# Nanobody mutants against a Woesebacteria two-component regulator

The nanobody covers a surface of helices and neighboring loops on a winged helix family two-component transcriptional regulator from Candidatus Woesebacteria. Phenylalanine, methionine and leucine side chains lie there among several acidic residues. All structures described here, and all gains, losses and ties in binding, are computed rather than measured.

Target sequence, possibly a single domain of the protein: MKKVLVVDDDPDLQKIYSEKLTASGYETLLAPDATQALYLAKNNKPDLILLDIMLPPGANGFDVYEELQKDDDLKNIPVIVFTNLDTEKDMAEQMGIKDYIIKAELTPAQIVERVKEKIGS

Starting nanobody (VHH) sequence: DVQLQASGGGSVQAGGSLRLSCVASQNLLYFYINGWYRQVPGSQRERVALIAASVGKYAGSVEGRFTISRDNAKNSIYLQMNNLKPEDSAVYYCRADGRTEYWGQGTQVTVSS

Predicted structure:
Amino acid sequence: MKKVLVVDDDPDLQKIYSEKLTASGYETLLAPDATQALYLAKNNKPDLILLDIMLPPGANGFDVYEELQKDDDLKNIPVIVFTNLDTEKDMAEQMGIKDYIIKAELTPAQIVERVKEKIGS
Amino acid sequence: DVQLQASGGGSVQAGGSLRLSCVASQNLLYFYINGWYRQVPGSQRERVALIAASVGKYAGSVEGRFTISRDNAKNSIYLQMNNLKPEDSAVYYCRADGRTEYWGQGTQVTVSS
Repeated sequence: MKKVLVVDDDPDLQKIYSEKLTASGYETLLAPDATQALYLAKNNKPDLILLDIMLPPGANGFDVYEELQKDDDLKNIPVIVFTNLDTEKDMAEQMGIKDYIIKAELTPAQIVERVKEKIGS
Repeated sequence: DVQLQASGGGSVQAGGSLRLSCVASQNLLYFYINGWYRQVPGSQRERVALIAASVGKYAGSVEGRFTISRDNAKNSIYLQMNNLKPEDSAVYYCRADGRTEYWGQGTQVTVSS
């Protein structure tokens, strides 16, 4: 069973995406902040990470992404940035982020389809 | 409240160097993007440099001459300005973007021929 790590501090969004991903046959891991995101990624080696940039005080998603890229065991895990931050997509591209999705632009079902495109069922 | 204090401006001859500093009252990791802007009287404030994590992005007019950096232990953002030109003369403002934007008060840079 493929694993998806969802990094988002909004508990309502965590629930919505966890339910949709689980219904599609994925195991879901939930991190509300950067510390838990890095811990769960290291200990579980998920097949994909859904990463919000706008996280609670003390960390941000760009720093999480960069830490993932520094770890030889984690740098090859596909990351989809999924956030309400709708500016600076060109900064994300410069950092090597290939999948930058604005939450308001896609439905939960469409996000699940993006996950399937990246890692299959 | 988040406060940003910019400093390091001054007068320098063309070809010289200055290092601007911006100290935040909160941990820099609260901000997903930080940057420097500049403004000449009568003009709009223009973006000079941005930093996200360790990646910097620059305006074309300063690329290769300016370097933005971050020191999380000191809650500080820096702009190293080398090979300064008279057209670099402006008030420089630091900016931090979190859930809202914050601006420093600015520091004057004057480059003479």

Residues are numbered sequentially along each chain, not by an antibody scheme. The target's helices contribute Phe62, Asp63, Glu66, Asp90, Met91, Gln94 and Met95, while its loops contribute residues such as Met54, Pro57, Gly58, Asn60, Leu85 and Glu88. The starting binder meets this surface mainly through CDR1 and CDR2, with additional salt bridges from the framework and CDR3. Each mutant is made from, and compared with, the current lead, initially the starting sequence.

## Y30S+R99L

The Y30S+R99L mutant is predicted to be a weaker binder than the starting design. In the starting binder, CDR1 Tyr30 rests against target Pro57 and CDR3 Arg99 forms a salt bridge with target Asp9. Serine offers less surface and leucine has no charge, so either change could be responsible. The mutant cannot be placed reliably on the target and is set aside.

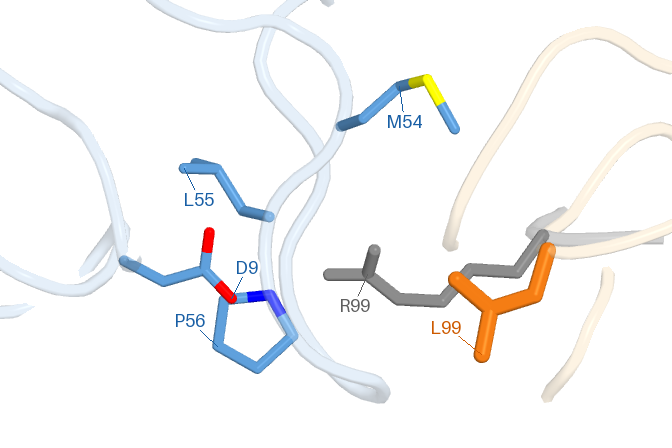
Close-up of R99L near target Asp9, Met54 and Leu55, with the old side chain gray, the new one orange and target residues blue. In every panel, a dashed line is a polar contact in that particular model; the text counts only contacts that most of the models share.

## Y30D+K57L

For Y30D+K57L, predicted binding is higher. Binder Asp30 keeps the contact with target Pro57 and adds a hydrogen bond to the target's Gly58 backbone. In CDR2, Leu57 gives up lysine's salt bridge to target Asp90 but lies against Asp90, Met91 and Gln94, while binder Arg47 now pairs with Asp90. Nonpolar contact may thus be gained without leaving that acid unpartnered. Both changes are carried forward, their separate contributions unknown.

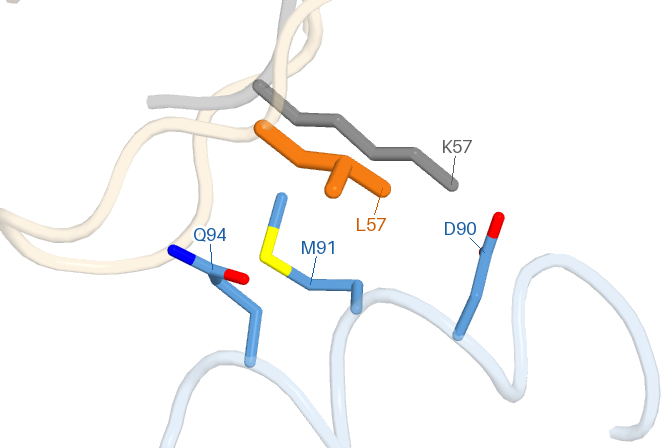
Close-up of K57L with target Asp90, Met91 and Gln94.

## L57F

With L57F, the modelled strength of binding shrinks sharply, and no dependable binding position emerges. The rigid phenyl ring may not fit where the binder's leucine meets target Asp90, Met91 and Gln94. Hydrophobicity alone appears insufficient, and Leu57 stays.

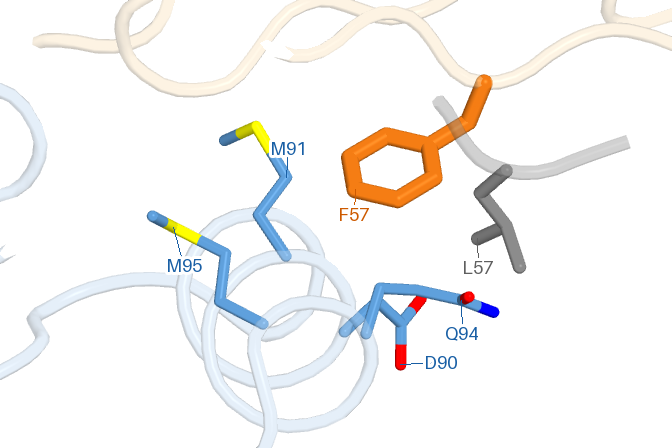
Close-up of L57F with target Asp90, Met91, Gln94 and Met95.

## L57V+T100H

In L57V+T100H, the predicted association is far weaker than in the current lead. Valine has less reach than binder Leu57 toward the target helix bearing Met91, and CDR3 Thr100 has no consistent target contact to lose. With the mutant's placement uncertain, the loss cannot be assigned to one change. Neither is kept.

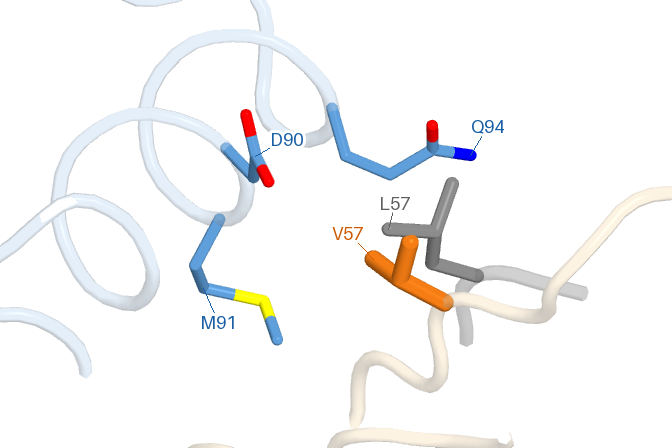
Close-up of L57V with target Asp90, Met91 and Gln94.

## L29F+I33V

The L29F+I33V mutant is expected to bind about as readily as the current lead. In CDR1, Phe29 adds target Ala59 to leucine's contact with Gly58, while Val33 retains target Phe62 and Glu88 but loses Met91. Binder Asp97 gains a hydrogen bond to target Thr87, and binder Asp30 loses its bond to Gly58. These shifts may offset one another, and the lead is unchanged.

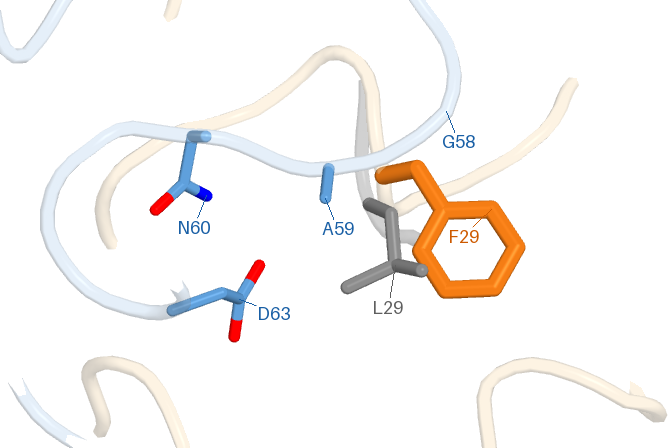
Close-up of L29F with target Gly58, Ala59, Asn60 and Asp63.

## I33D+R95Y

I33D+R95Y is computed to be a much poorer binder, with no well-defined complex. Aspartate would put a negative charge where binder Ile33 touches target Phe62, Met91 and the acidic Glu88. CDR3 Arg95 makes no stable contact in the current lead, but its replacement removes positive charge from a binder facing an acidic surface. Either effect is plausible, and both changes are dropped.

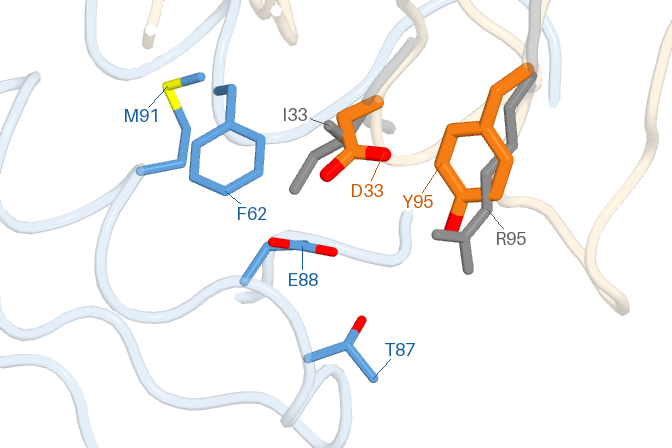
Close-up of I33D+R95Y, laid onto the earlier design's pose, with target Phe62, Thr87, Glu88 and Met91.

## A52Q

The A52Q mutant is predicted to bind far more weakly than the current lead. The methyl group of CDR2 Ala52 sits against target Phe62 and Met91, a nonpolar spot that probably lacks room for a longer, polar glutamine. The mutant has no reliable placement, and alanine is retained.

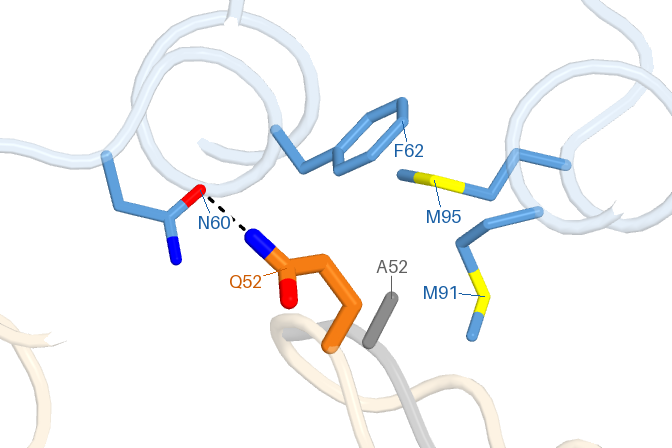
Close-up of A52Q with target Asn60, Phe62, Met91 and Met95.

## Y32K+A53Y

For Y32K+A53Y, modelled binding is much lower and the binding mode is unresolved. Binder Tyr32 normally spreads across target Ile53, Met54, Asn60, Phe62 and Leu85, a largely nonpolar patch ill suited to lysine. Tyrosine in place of binder Ala53 could also crowd target Asp63 and Glu66. The two effects cannot be separated, and the pair is discarded.

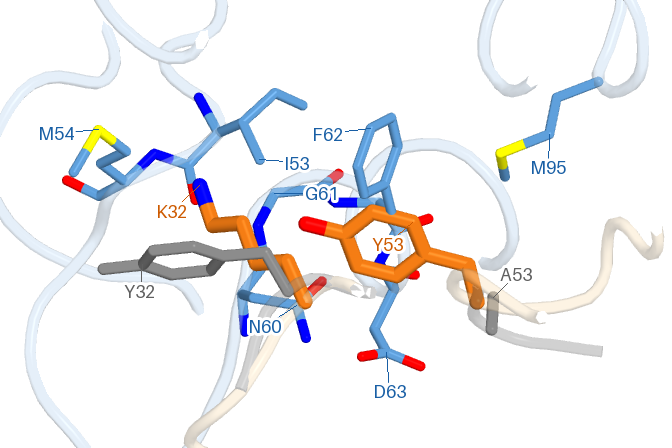
Close-up of Y32K+A53Y, laid onto the earlier design's pose, with target Ile53, Met54, Asn60, Phe62 and Asp63.

## V55R

With V55R, predicted binding strength falls steeply. CDR2 Val55 nestles against target Gln94 and Met95, whereas the arginine mutant finds no convincing fit. A long, charged side chain apparently suits this spot poorly despite the target's many acids, so valine remains.

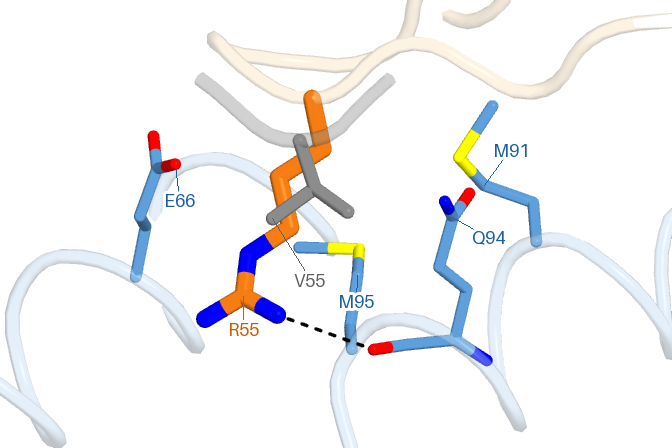
Close-up of V55R with target Glu66, Met91, Gln94 and Met95.

## V55F+G56I

In V55F+G56I, the computed interaction is far weaker than in the current lead. Both changes add bulk where binder Val55 meets target Gln94 and Met95 and binder Gly56 grazes Gln94. Replacing glycine may also restrict the CDR2 backbone. No trustworthy complex is available to distinguish these explanations, and neither change is kept.

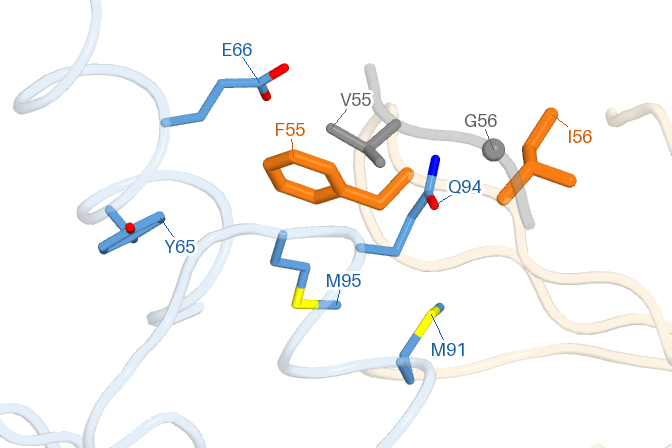
Close-up of V55F+G56I with target Tyr65, Glu66, Gln94 and Met95.

## L50D+D97V

The L50D+D97V mutant is predicted to associate more readily than the current lead. In CDR3, Val97 removes a negative charge near target Glu88 and lightly contacts Leu85 and Glu88. Yet CDR2 Asp50, replacing a leucine that only brushes target Met91, brings a new negative charge close to Glu88.

The backbone of binder Gly56 gains a hydrogen bond to target Gln94, while the binder loses Asp30's bond to target Gly58 and Arg70's salt bridge to target Asp63. These contacts do not clearly explain the gain. Both changes enter the lead.

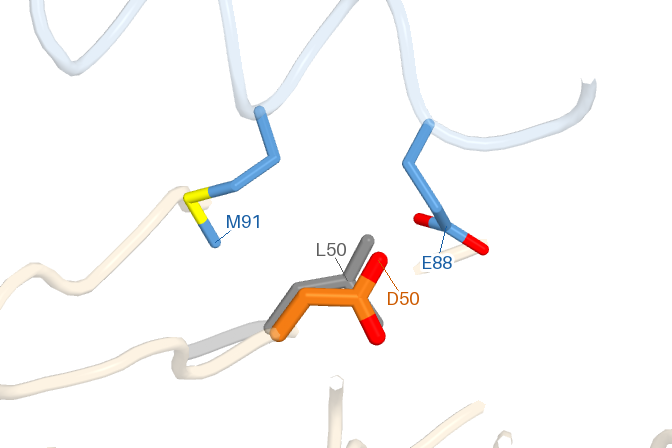
Close-up of L50D with target Glu88 and Met91.

## D50L+A53S

D50L+A53S is modelled as about equally effective as the current lead. Restored binder Leu50 touches target Glu88 and Met91 without charge repulsion, and binder Ser53 contacts target Phe62 and hydrogen-bonds to Asp63 and Glu66. Glu88 also gains a hydrogen bond from binder Tyr37 and a salt bridge from binder Arg47, although binder Ile33 loses target Met91.

The added polar contacts bring no net benefit, perhaps because they replace bonds to water. Binder Asp50 appears dispensable, at least alongside Ser53, but the lead stays as it is.

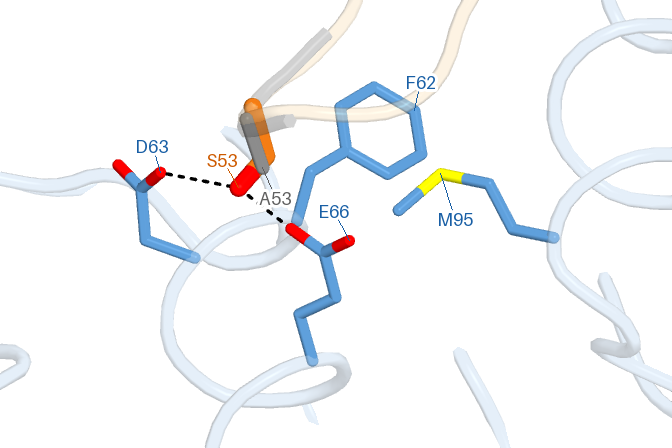
Close-up of A53S with target Phe62, Asp63, Glu66 and Met95.

## A53G

The A53G mutant is predicted to be a weaker binder than the current lead. Binder Ala53 fits against target Asp63 and Glu66, which glycine only skims. The methyl group probably supplies useful contact and may steady the loop, so alanine is kept.

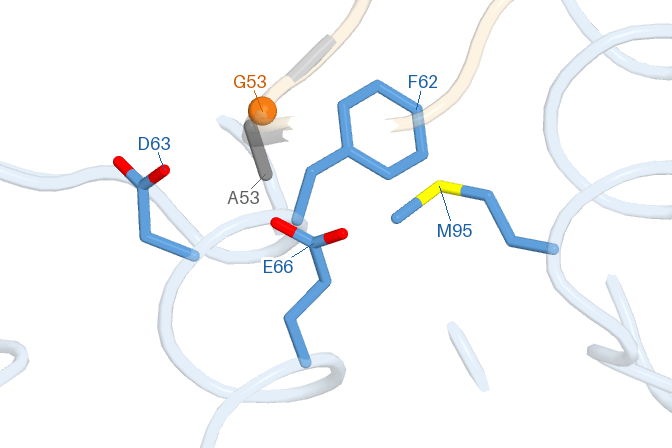
Close-up of A53G with target Phe62, Asp63, Glu66 and Met95.

## A52M+L57Y

For A52M+L57Y, expected binding is far lower, and the model cannot settle on a complex. Both changes enlarge binder side chains that touch target Met91. Crowding would agree with the separate losses for A52Q and L57F, although either change could dominate here. Both are rejected.

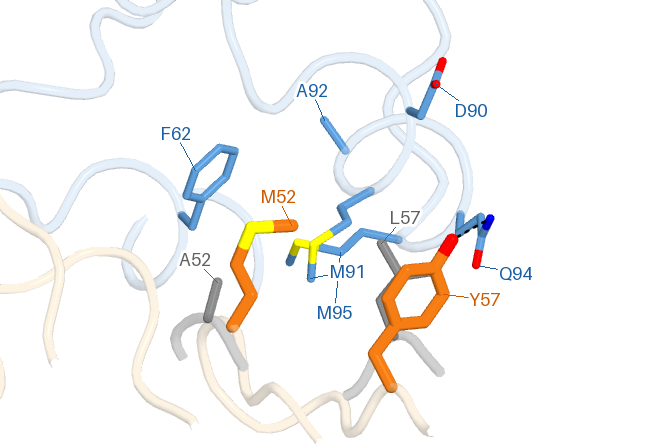
Close-up of A52M+L57Y with target Phe62, Asp90, Met91 and Gln94.

## S54P+L57T

With S54P+L57T, the computed strength of binding drops markedly. Binder Ser54 hydrogen-bonds to target Glu66 through both backbone and side chain, and proline can donate neither bond. Threonine is also shorter and more polar than binder Leu57 beside target Met91. The mutant's position is uncertain, neither change is isolated, and the lead stands.

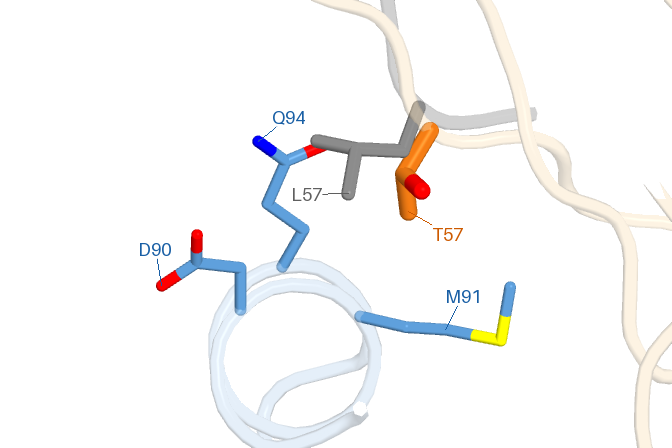
Close-up of L57T with target Asp90, Met91 and Gln94.

## I33V

In the I33V mutant, predicted binding is far stronger than in the current lead. Binder Val33 keeps isoleucine's contacts with target Phe62 and Glu88 and loses the one with Met91, which does not itself explain the gain. The smaller side chain may let neighboring residues seat better.

The same change was neutral alongside L29F, before L50D+D97V entered the lead, so its benefit may depend on context or may have been masked by binder Phe29. I33V is carried forward.

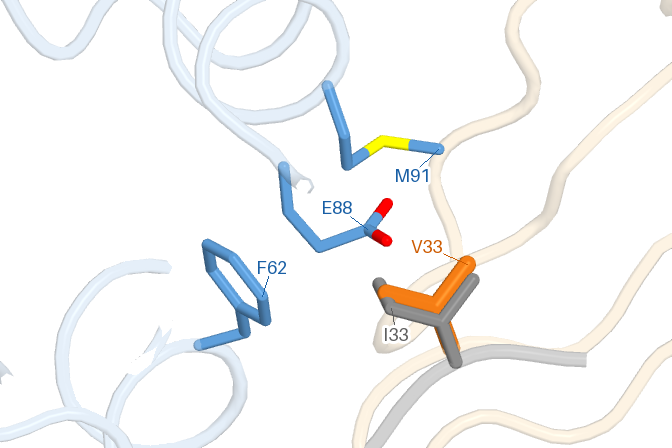
Close-up of I33V with target Phe62, Glu88 and Met91.

## L57V

The L57V mutant is expected to associate less readily than the current lead. Binder Val57 still touches target Met91 and Gln94 but no longer reaches Asp90, and binder Arg47 trades its Asp90 salt bridge for a hydrogen bond to Gln94. Binder Val33 and Asp50 pick up target Met91, while binder Leu29 loses target Gly58 and binder Val55 loses Gln94. The shorter side chain seems to shift the interface unfavorably, so Leu57 stays.

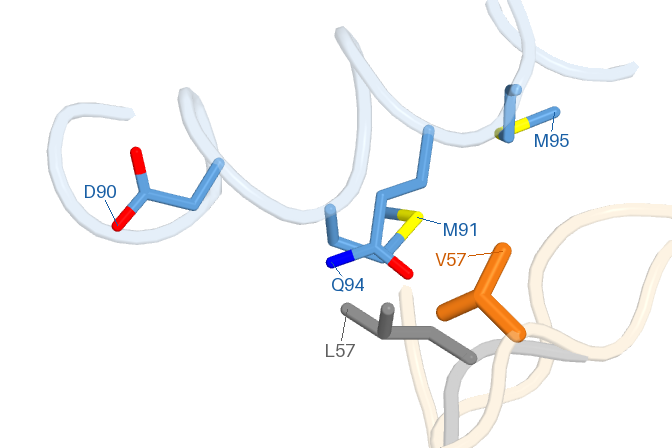
Close-up of L57V with target Asp90, Met91, Gln94 and Met95.

## F31L+A53L

F31L+A53L is predicted to be a much less effective binder and yields no credible placement. Binder Phe31 hydrogen-bonds to target Asn60 through its backbone, which leucine could also do, though the ring may support CDR1's shape. Leucine in place of binder Ala53 could crowd target Asp63 and Glu66. The cause remains open, and neither change is adopted.

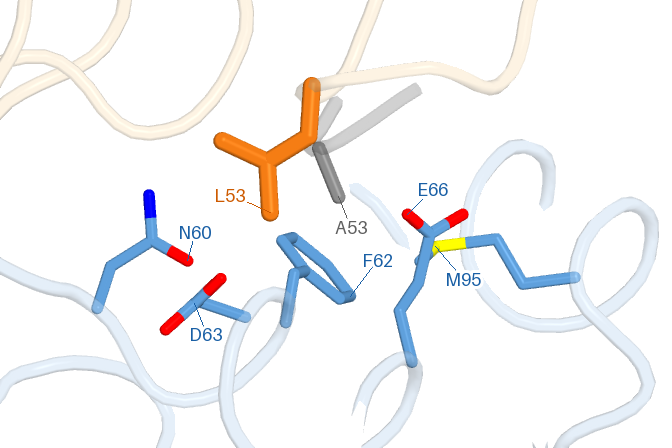
Close-up of A53L with target Asn60, Phe62, Asp63 and Glu66.

## The resulting design

The best design overall is Y30D+I33V+L50D+K57L+D97V. It is predicted to bind far better than the starting nanobody, and its interface is modelled with confidence.

Final sequence: DVQLQASGGGSVQAGGSLRLSCVASQNLLDFYVNGWYRQVPGSQRERVADIAASVGLYAGSVEGRFTISRDNAKNSIYLQMNNLKPEDSAVYYCRAVGRTEYWGQGTQVTVSS

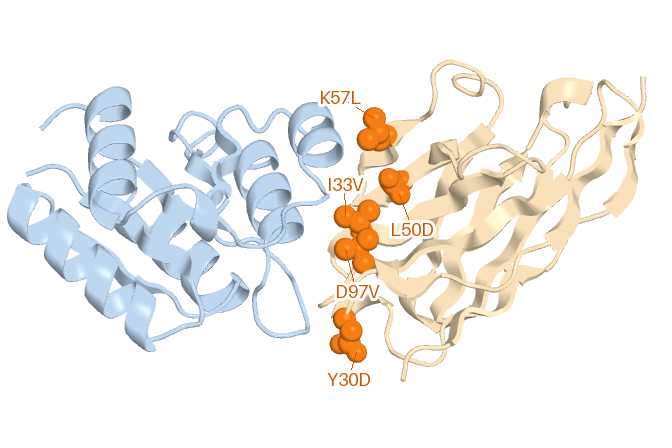
The whole final complex, with the target pale blue, the binder pale orange and side chains that differ from the start as orange spheres.

## What the target wants from a binder

The predictions favor compact, mostly nonpolar side chains around target Phe62, Met91 and Met95. On the binder, this means valine at 33, alanine at 52, valine at 55 and leucine at 57, where both aromatic and shorter replacements fare worse. Binder position 53 favors a small side chain: alanine outperforms glycine, and serine is tolerated alongside D50L. Binder Tyr32 covers the patch around target Met54 and Leu85, although it is never changed alone.

Polar contacts complete the modelled interface. Binder Ser54 bonds to target Glu66, and the backbones of binder Phe31 and Gly56 bond to target Asn60 and Gln94, respectively. Binder Arg47 pairs with target Asp90, and binder Arg95 with target Glu88. Binder Asp30, Asp50 and Val97 arrive only in paired changes, so none is individually shown to help.

The predictions argue against bulky replacements at binder positions 52, 55 and 57. Paired changes also suggest avoiding bulk at 53 and 56, charge at 32 and 33, and proline at 54. On this surface, a close fit appears to matter more than added hydrogen bonds or larger side chains.